# Side-chain replacements in a minibinder against CheY

The target is the response regulator receiver domain protein (CheY) of Rhodospirillum rubrum.

Target sequence: MTDTVNDQQSDLVLIVGENPITREVLSRWLSADGWMVIATDSGPKALTQAAERRPGVMLVDLDQPEAEGDETFARLRQIPAYAPRLLALLSHAPPARRQALRQVGVLGVFVKPIDLKSVSAFLGAPDGQESCR

Starting binder sequence: NKYLEELLQYMPPKEQKLLKRMYREVMEDPEKRAKYNAERRKIEEKFEGEEGMSEEYIFLRALGDVAGDKFFKSKEEMYQFILKTFEKKAAKNN

Every structure and effect described here is a computed prediction, and no binding has been measured.

## Step 1: Positions 50 and 61

We begin with two binder replacements, E to K at position 50 and R to M at position 61. The result is predicted to bind far better and becomes the parent sequence, the best design so far, on which the next step builds.

Loop position 50 gives up its salt bridge to target R23. In helix 4, R61 pairs with target E24 but crowds the equally positive R28, whereas neutral M61 simply rests against R28. Relief of that repulsion may outweigh the lost bridges, though neither replacement is tested alone.

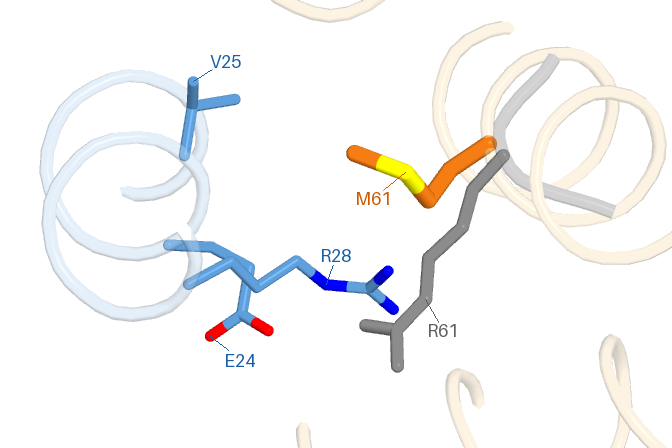
R to M at position 61 near target E24, V25 and R28, with the old side chain gray, the new one orange and target residues blue. The close-ups each come from a single predicted structure, whose polar contacts are dashed; the discussion ignores those that don't recur across predictions.

## Step 2: Position 83

With L to N at position 83, the binder is predicted to bind far worse, and the parent sequence stays. L83, in helix 5, lies against target V25 and L116, while the variant has no reliable placement on the target. A polar amide probably suits this hydrophobic patch poorly.

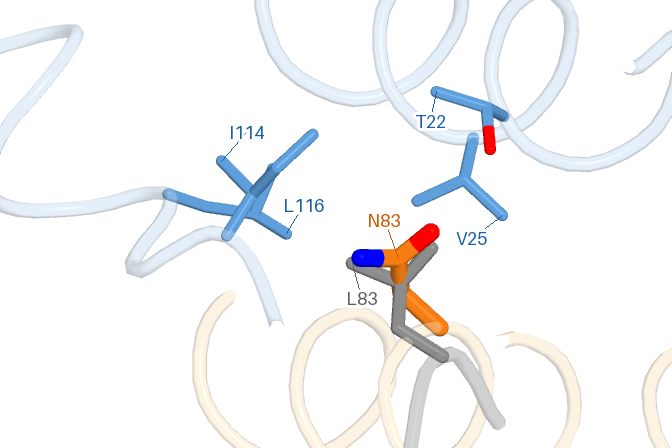
L to N at position 83, with target T22, V25, I114 and L116.

## Step 3: Position 86

Replacing F with L at position 86 gives much worse predicted binding and is discarded. Both side chains reach target I21 from helix 5, but binder Q80 loses its hydrogen bond to the target L116 backbone, and binder L83 also leaves L116. The aromatic ring may help seat the whole helix.

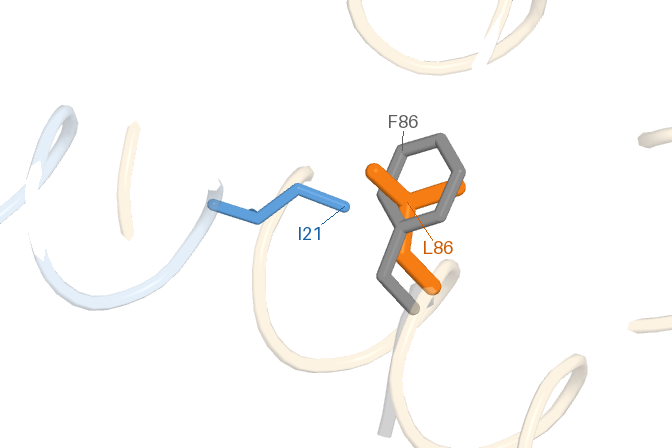
F to L at position 86, with target I21.

## Step 4: Positions 65 and 79

D to E at position 65 and Y to F at position 79 together are predicted to bind far worse, so neither is kept. The longer E65 preserves helix 4's salt bridge to target R28. In helix 5, F79 retains target R28 and W29 but loses V25 and L116, and binder E76 loses its bridge to target K117. Either replacement could be responsible.

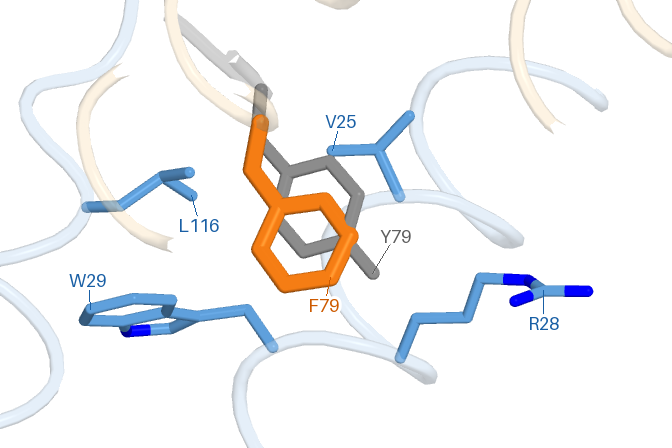
Y to F at position 79, with target V25, R28, W29 and L116.

## Step 5: Positions 76 and 79

Next come E to F at position 76 and Y to F at position 79. Predicted binding is much worse, and the parent sequence stands.

F76, in helix 5, trades a salt bridge with target K117 for contact with L116, which F79 no longer touches. Both variants with F79 fare badly, suggesting that the tyrosine hydroxyl matters, but each carries a second replacement.

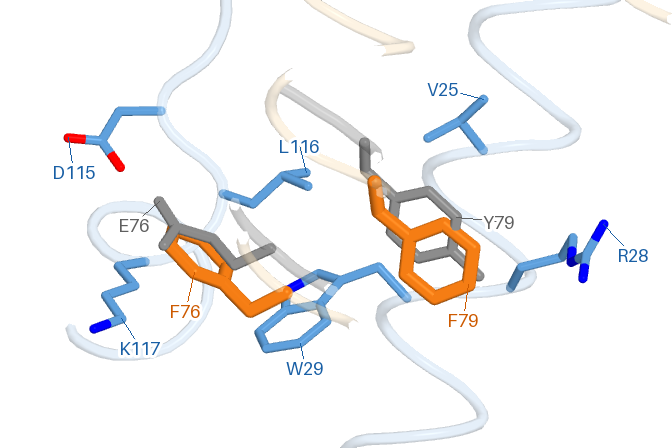
E to F at position 76 and Y to F at position 79, with target V25, R28, W29, D115, L116 and K117.

## Step 6: Position 47

A binder with F to Y at position 47 is predicted to bind about as well as the parent sequence, which we retain. This helix 3 ring still leans on target E24 and now hydrogen bonds to it, while binder E76 loses its bridge to target K117. An added hydrogen bond need not bring a net gain.

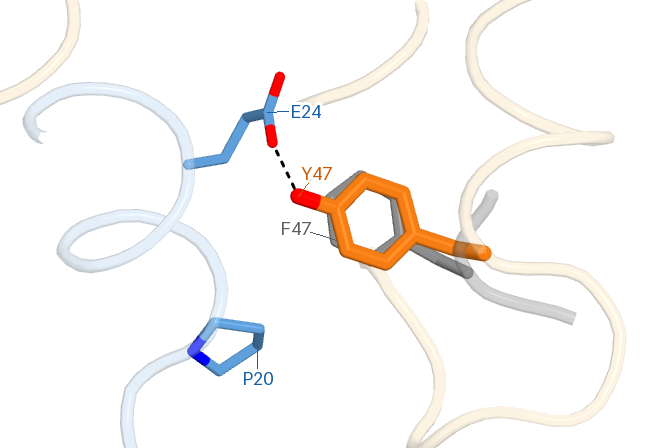
F to Y at position 47, with target P20 and E24.

## Step 7: Position 47

F to R at position 47 leaves predicted binding essentially unchanged and is not adopted. R47 forms no lasting contact, despite the opposite charge of target E24, and binder M53 shifts from target I21 to E24. The ring at 47 appears dispensable.

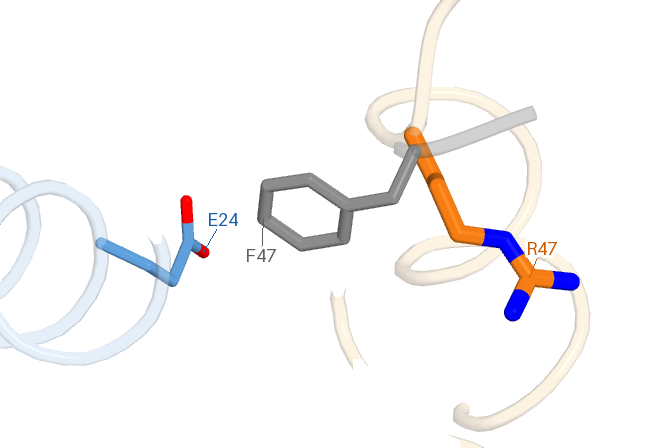
F to R at position 47, with target E24.

## Step 8: Positions 44 and 76

Combining E to R at position 44 with E to A at position 76 is predicted to bind worse, and we set it aside. Position 44, in helix 3, has no persistent target contact either way. A76 still touches target W29 and K117 but cannot form the salt bridge. Its methyl group may offer too little in return, although R44 could act indirectly.

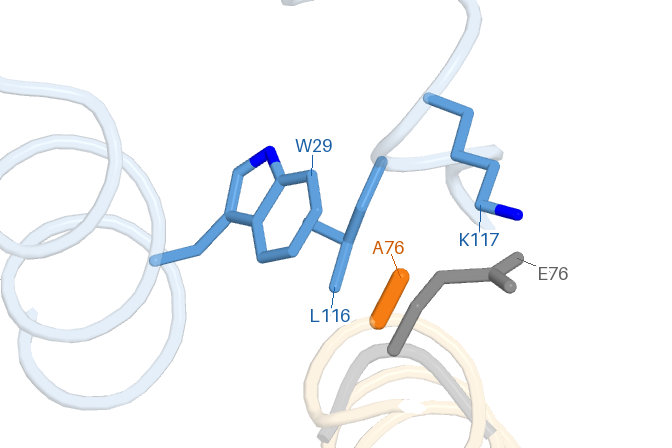
E to A at position 76, with target W29, L116 and K117.

## Step 9: Position 76

With E to L at position 76, the design is predicted to bind better and becomes the parent sequence.

E76 bridges to target K117 but sits near the negative D115. Leucine removes both charge interactions, keeps contact with W29 and K117, and adds L116. Binder L83 and E87 gain contacts with target I114, while binder Y79 loses target V25 and L116. A medium-sized hydrophobic side chain seems to fit this largely nonpolar site.

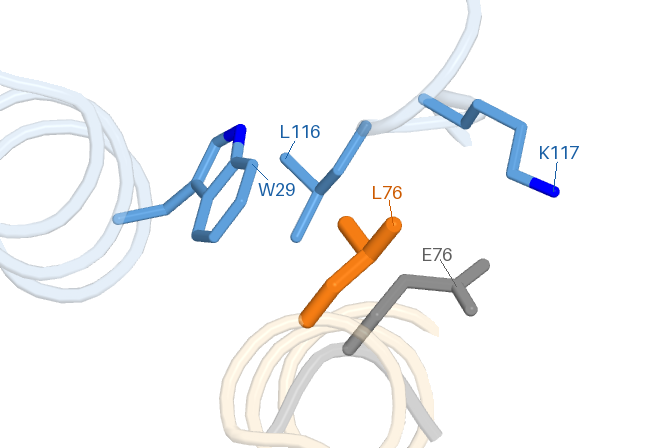
E to L at position 76, with target W29, L116 and K117.

## Step 10: Positions 46 and 47

K to E at position 46, with F to H at position 47, worsens predicted binding and is dropped. In helix 3, the salt bridge from K46 to target E24 gives way to a like-charge encounter, although E46 finds target R28. H47 still touches E24. Since position 47 tolerates other changes, the charge reversal is the likelier cause.

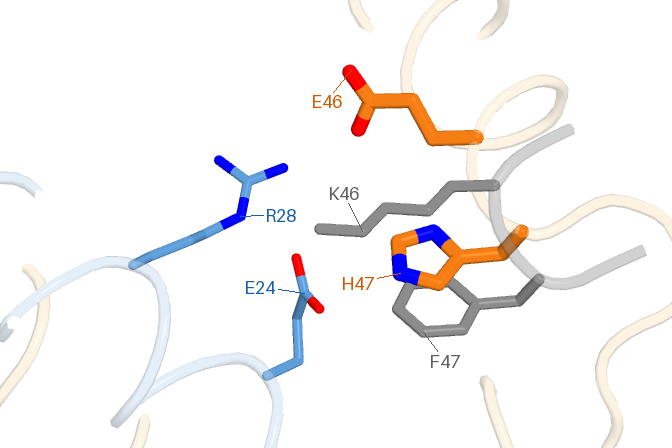
K to E at position 46 and F to H at position 47, with target E24 and R28.

## Step 11: Position 87

After E to G at position 87, the binder is predicted to bind far worse, so the parent sequence remains. E87 lies along the target loop of K112, P113 and I114, hydrogen bonding to the I114 backbone. Glycine loses all of this and, being flexible, may also destabilize helix 5.

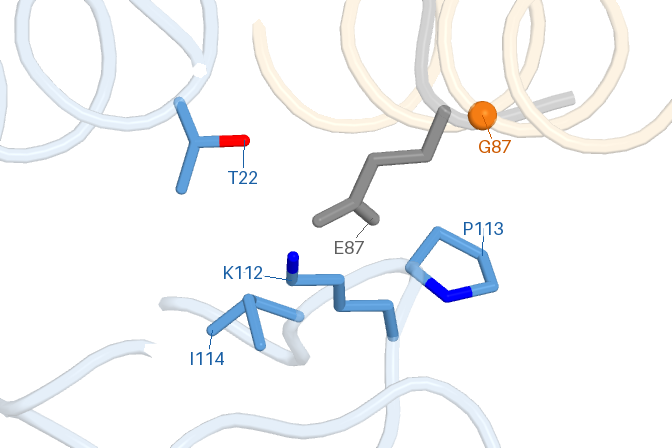
E to G at position 87, with target T22, K112, P113 and I114.

## Step 12: Positions 67 and 76

The pair A to P at position 67 and L to K at position 76 is predicted to bind much worse and is not kept. No dependable complex emerges. A67 has no steady hold on the target, but proline could disrupt helix 4. Lysine would also put a positive charge near target K117, where leucine makes nonpolar contacts.

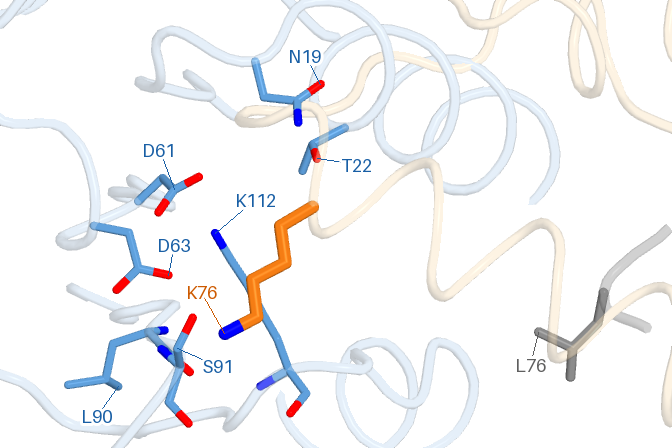
L to K at position 76, with the variant laid onto the earlier design's pose and target N19, T22, D61, D63, L90, S91 and K112 drawn.

## Step 13: Positions 54 and 76

For S to H at position 54 and L to F at position 76, predicted binding is far worse, and the parent sequence stays. Loop residue S54 only grazes target I21, whereas H54 takes over target P20 from binder M53. F76 touches the same target residues as leucine: W29, L116 and K117. Added bulk at either position may be unfavorable, but the contacts do not settle it.

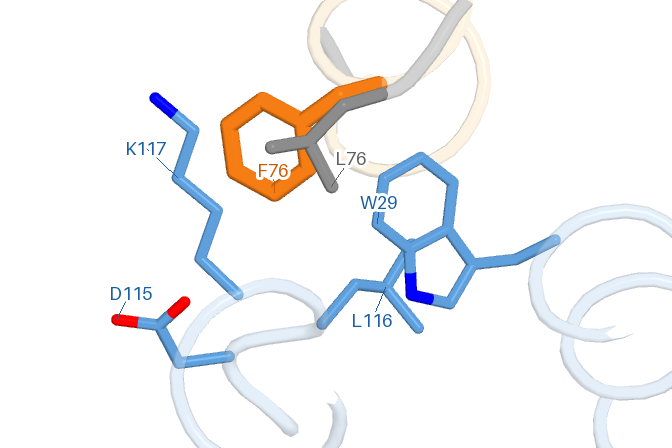
L to F at position 76, with target W29, D115, L116 and K117.

## Step 14: Positions 65 and 80

D to Q at position 65 and Q to I at position 80 yield a binder predicted to bind far worse, which we discard. Its position on the target is uncertain. Q65 lacks the charge that pairs with target R28, and I80, in helix 5, lacks the amide that hydrogen bonds to the backbone of target I114 and L116. Either loss could matter.

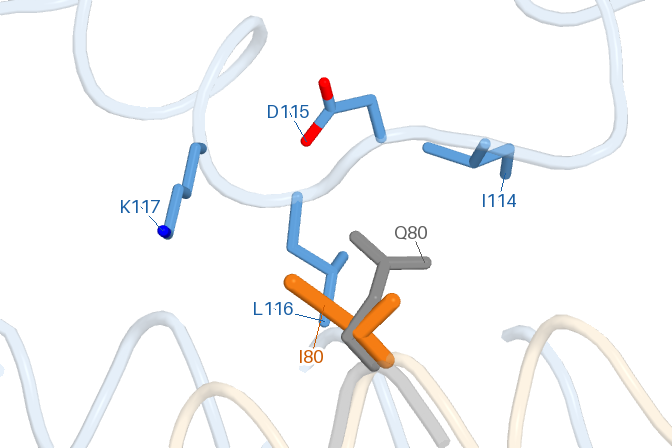
Q to I at position 80, with target I114, D115, L116 and K117.

## Step 15: Positions 43 and 86

With I to V at position 43 and F to M at position 86, predicted binding is worse, and neither replacement carries forward. Position 43, in helix 3, only brushes target R28 in both forms, and M86 still meets target I21. The contacts do not explain the decline, though it fits the preference for a ring suggested by step 3.

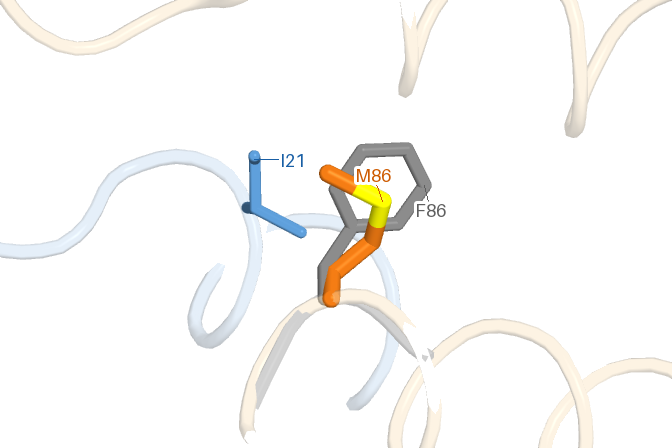
F to M at position 86, with target I21.

## Step 16: Positions 87 and 90

E to Q at position 87 and A to E at position 90 are together predicted to bind better, and both enter the parent sequence.

Q87 no longer packs against target I114 but keeps the hydrogen bond to its backbone and the contacts with K112 and P113, so these need no negative charge. One helical turn later, A90 scarcely reaches target N19, while the longer E90 hydrogen bonds to it. That bond may help, though the two replacements share the credit.

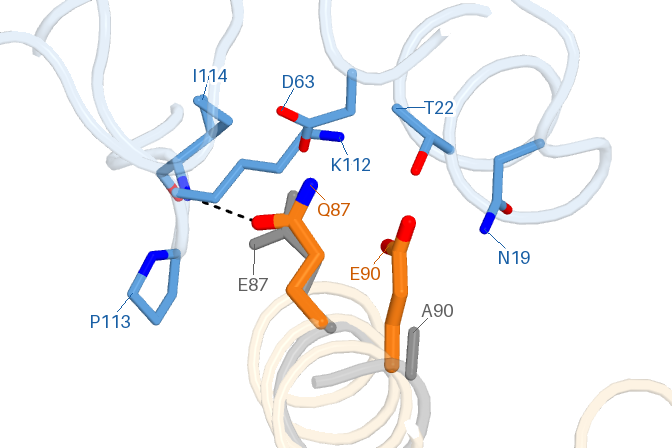
E to Q at position 87 and A to E at position 90, with target N19, T22, D63, K112, P113 and I114.

## Step 17: Positions 79 and 83

A design with Y to W at position 79 and L to V at position 83 is predicted to bind far worse and is left behind. W79 adds target A32 to R28 and W29, and V83 keeps target V25, I114 and L116. Binder Q87 and E90 gain polar contacts, while binder Y57 loses target V25. The larger ring or the shorter valine may fit less snugly, so new contacts alone are a poor guide.

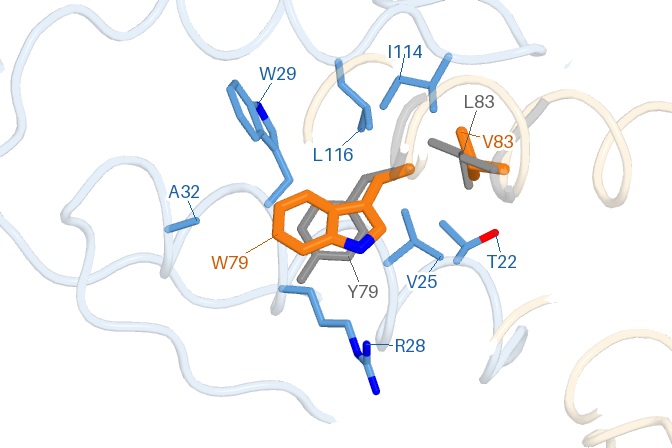
Y to W at position 79 and L to V at position 83, with target T22, V25, R28, W29, A32, I114 and L116.

## Step 18: Position 80

Q to W at position 80 makes predicted binding much worse, with no credible bound arrangement, and we keep the parent sequence. Q80 fits against target D115 and L116 while bonding to the I114 and L116 backbone. A bulky indole probably cannot reproduce those two hydrogen bonds.

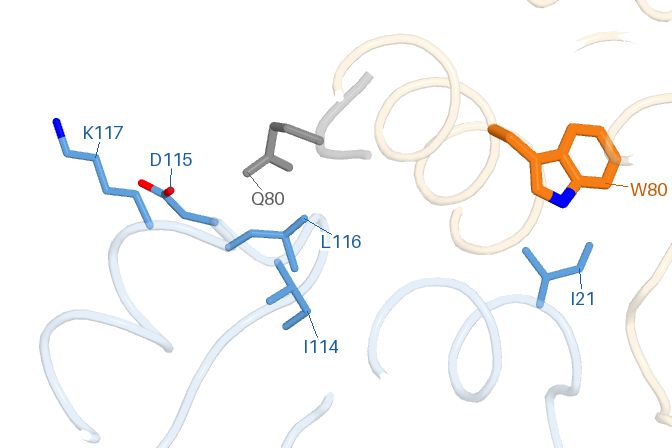
Q to W at position 80, with the variant laid onto the earlier design's pose beside target I21, I114, D115, L116 and K117.

## Step 19: Positions 83 and 86

L to V at position 83, with F to E at position 86, is predicted to bind far worse and is not adopted. The variant finds no convincing pose. Valine shortens the side chain facing target V25, I114 and L116, and glutamate puts a charge where a ring covers target I21. Both plausibly weaken the hydrophobic face of helix 5.

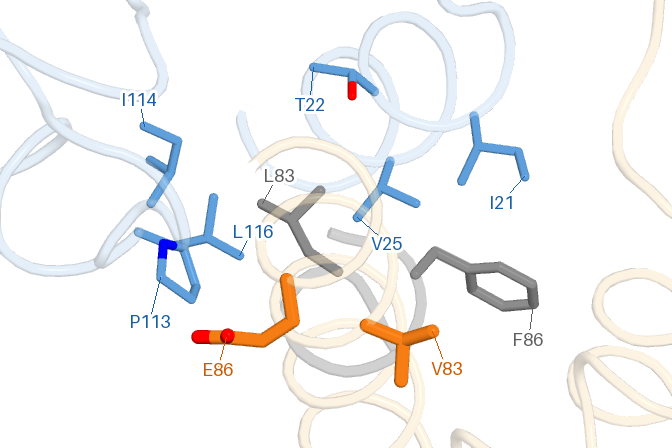
L to V at position 83 and F to E at position 86, with the variant laid onto the earlier design's pose beside target I21, T22, V25, P113, I114 and L116.

## The best design

The best design comes from step 16 and carries K50, M61, L76, Q87 and E90. It is predicted to bind far better than the starting binder, and its interface is modelled with confidence.

Final binder sequence: NKYLEELLQYMPPKEQKLLKRMYREVMEDPEKRAKYNAERRKIEEKFEGKEGMSEEYIFLMALGDVAGDKFFKSKLEMYQFILKTFQKKEAKNN

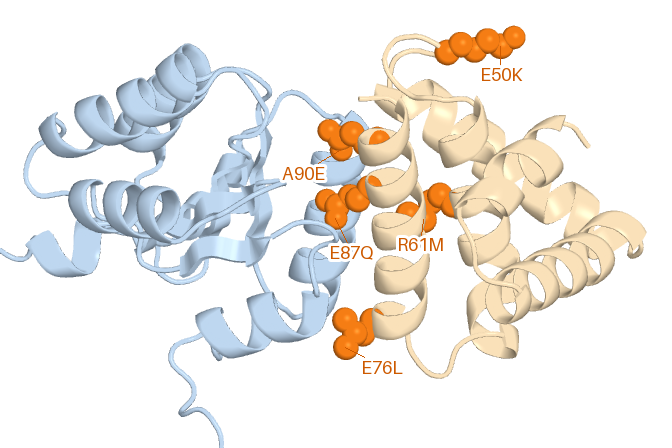
The whole final complex, with the target pale blue, the binder pale orange and side chains that differ from the start as orange spheres.

## What this target wants from a binder

The predictions favor an interface carried by binder helix 5, with leucine at 76 and 83 and phenylalanine at 86 covering target I21, V25, W29, I114 and L116. Tyrosine at 79, against target R28 and W29, also seems preferred, though it is never replaced alone. The target's backbone at I114 and L116 calls for hydrogen-bonding partners: glutamine at binder position 80, and glutamine or glutamate at 87. Binder E90 adds a bond to target N19.

Around target E24 and R28, the favored arrangement is positive at binder position 46, negative at 65 and neutral at 61, although this evidence comes from paired replacements. Binder M53 and Y57 contact target I21 and its neighbors but go untested, and position 47 is tolerant.

The predictions argue against a polar residue at 83, loss of the ring at 86, a bulky hydrophobic residue at 80 and glycine at 87. Less directly, they discourage alanine, lysine or phenylalanine at 76, proline in helix 4, and like charges facing each other across the interface.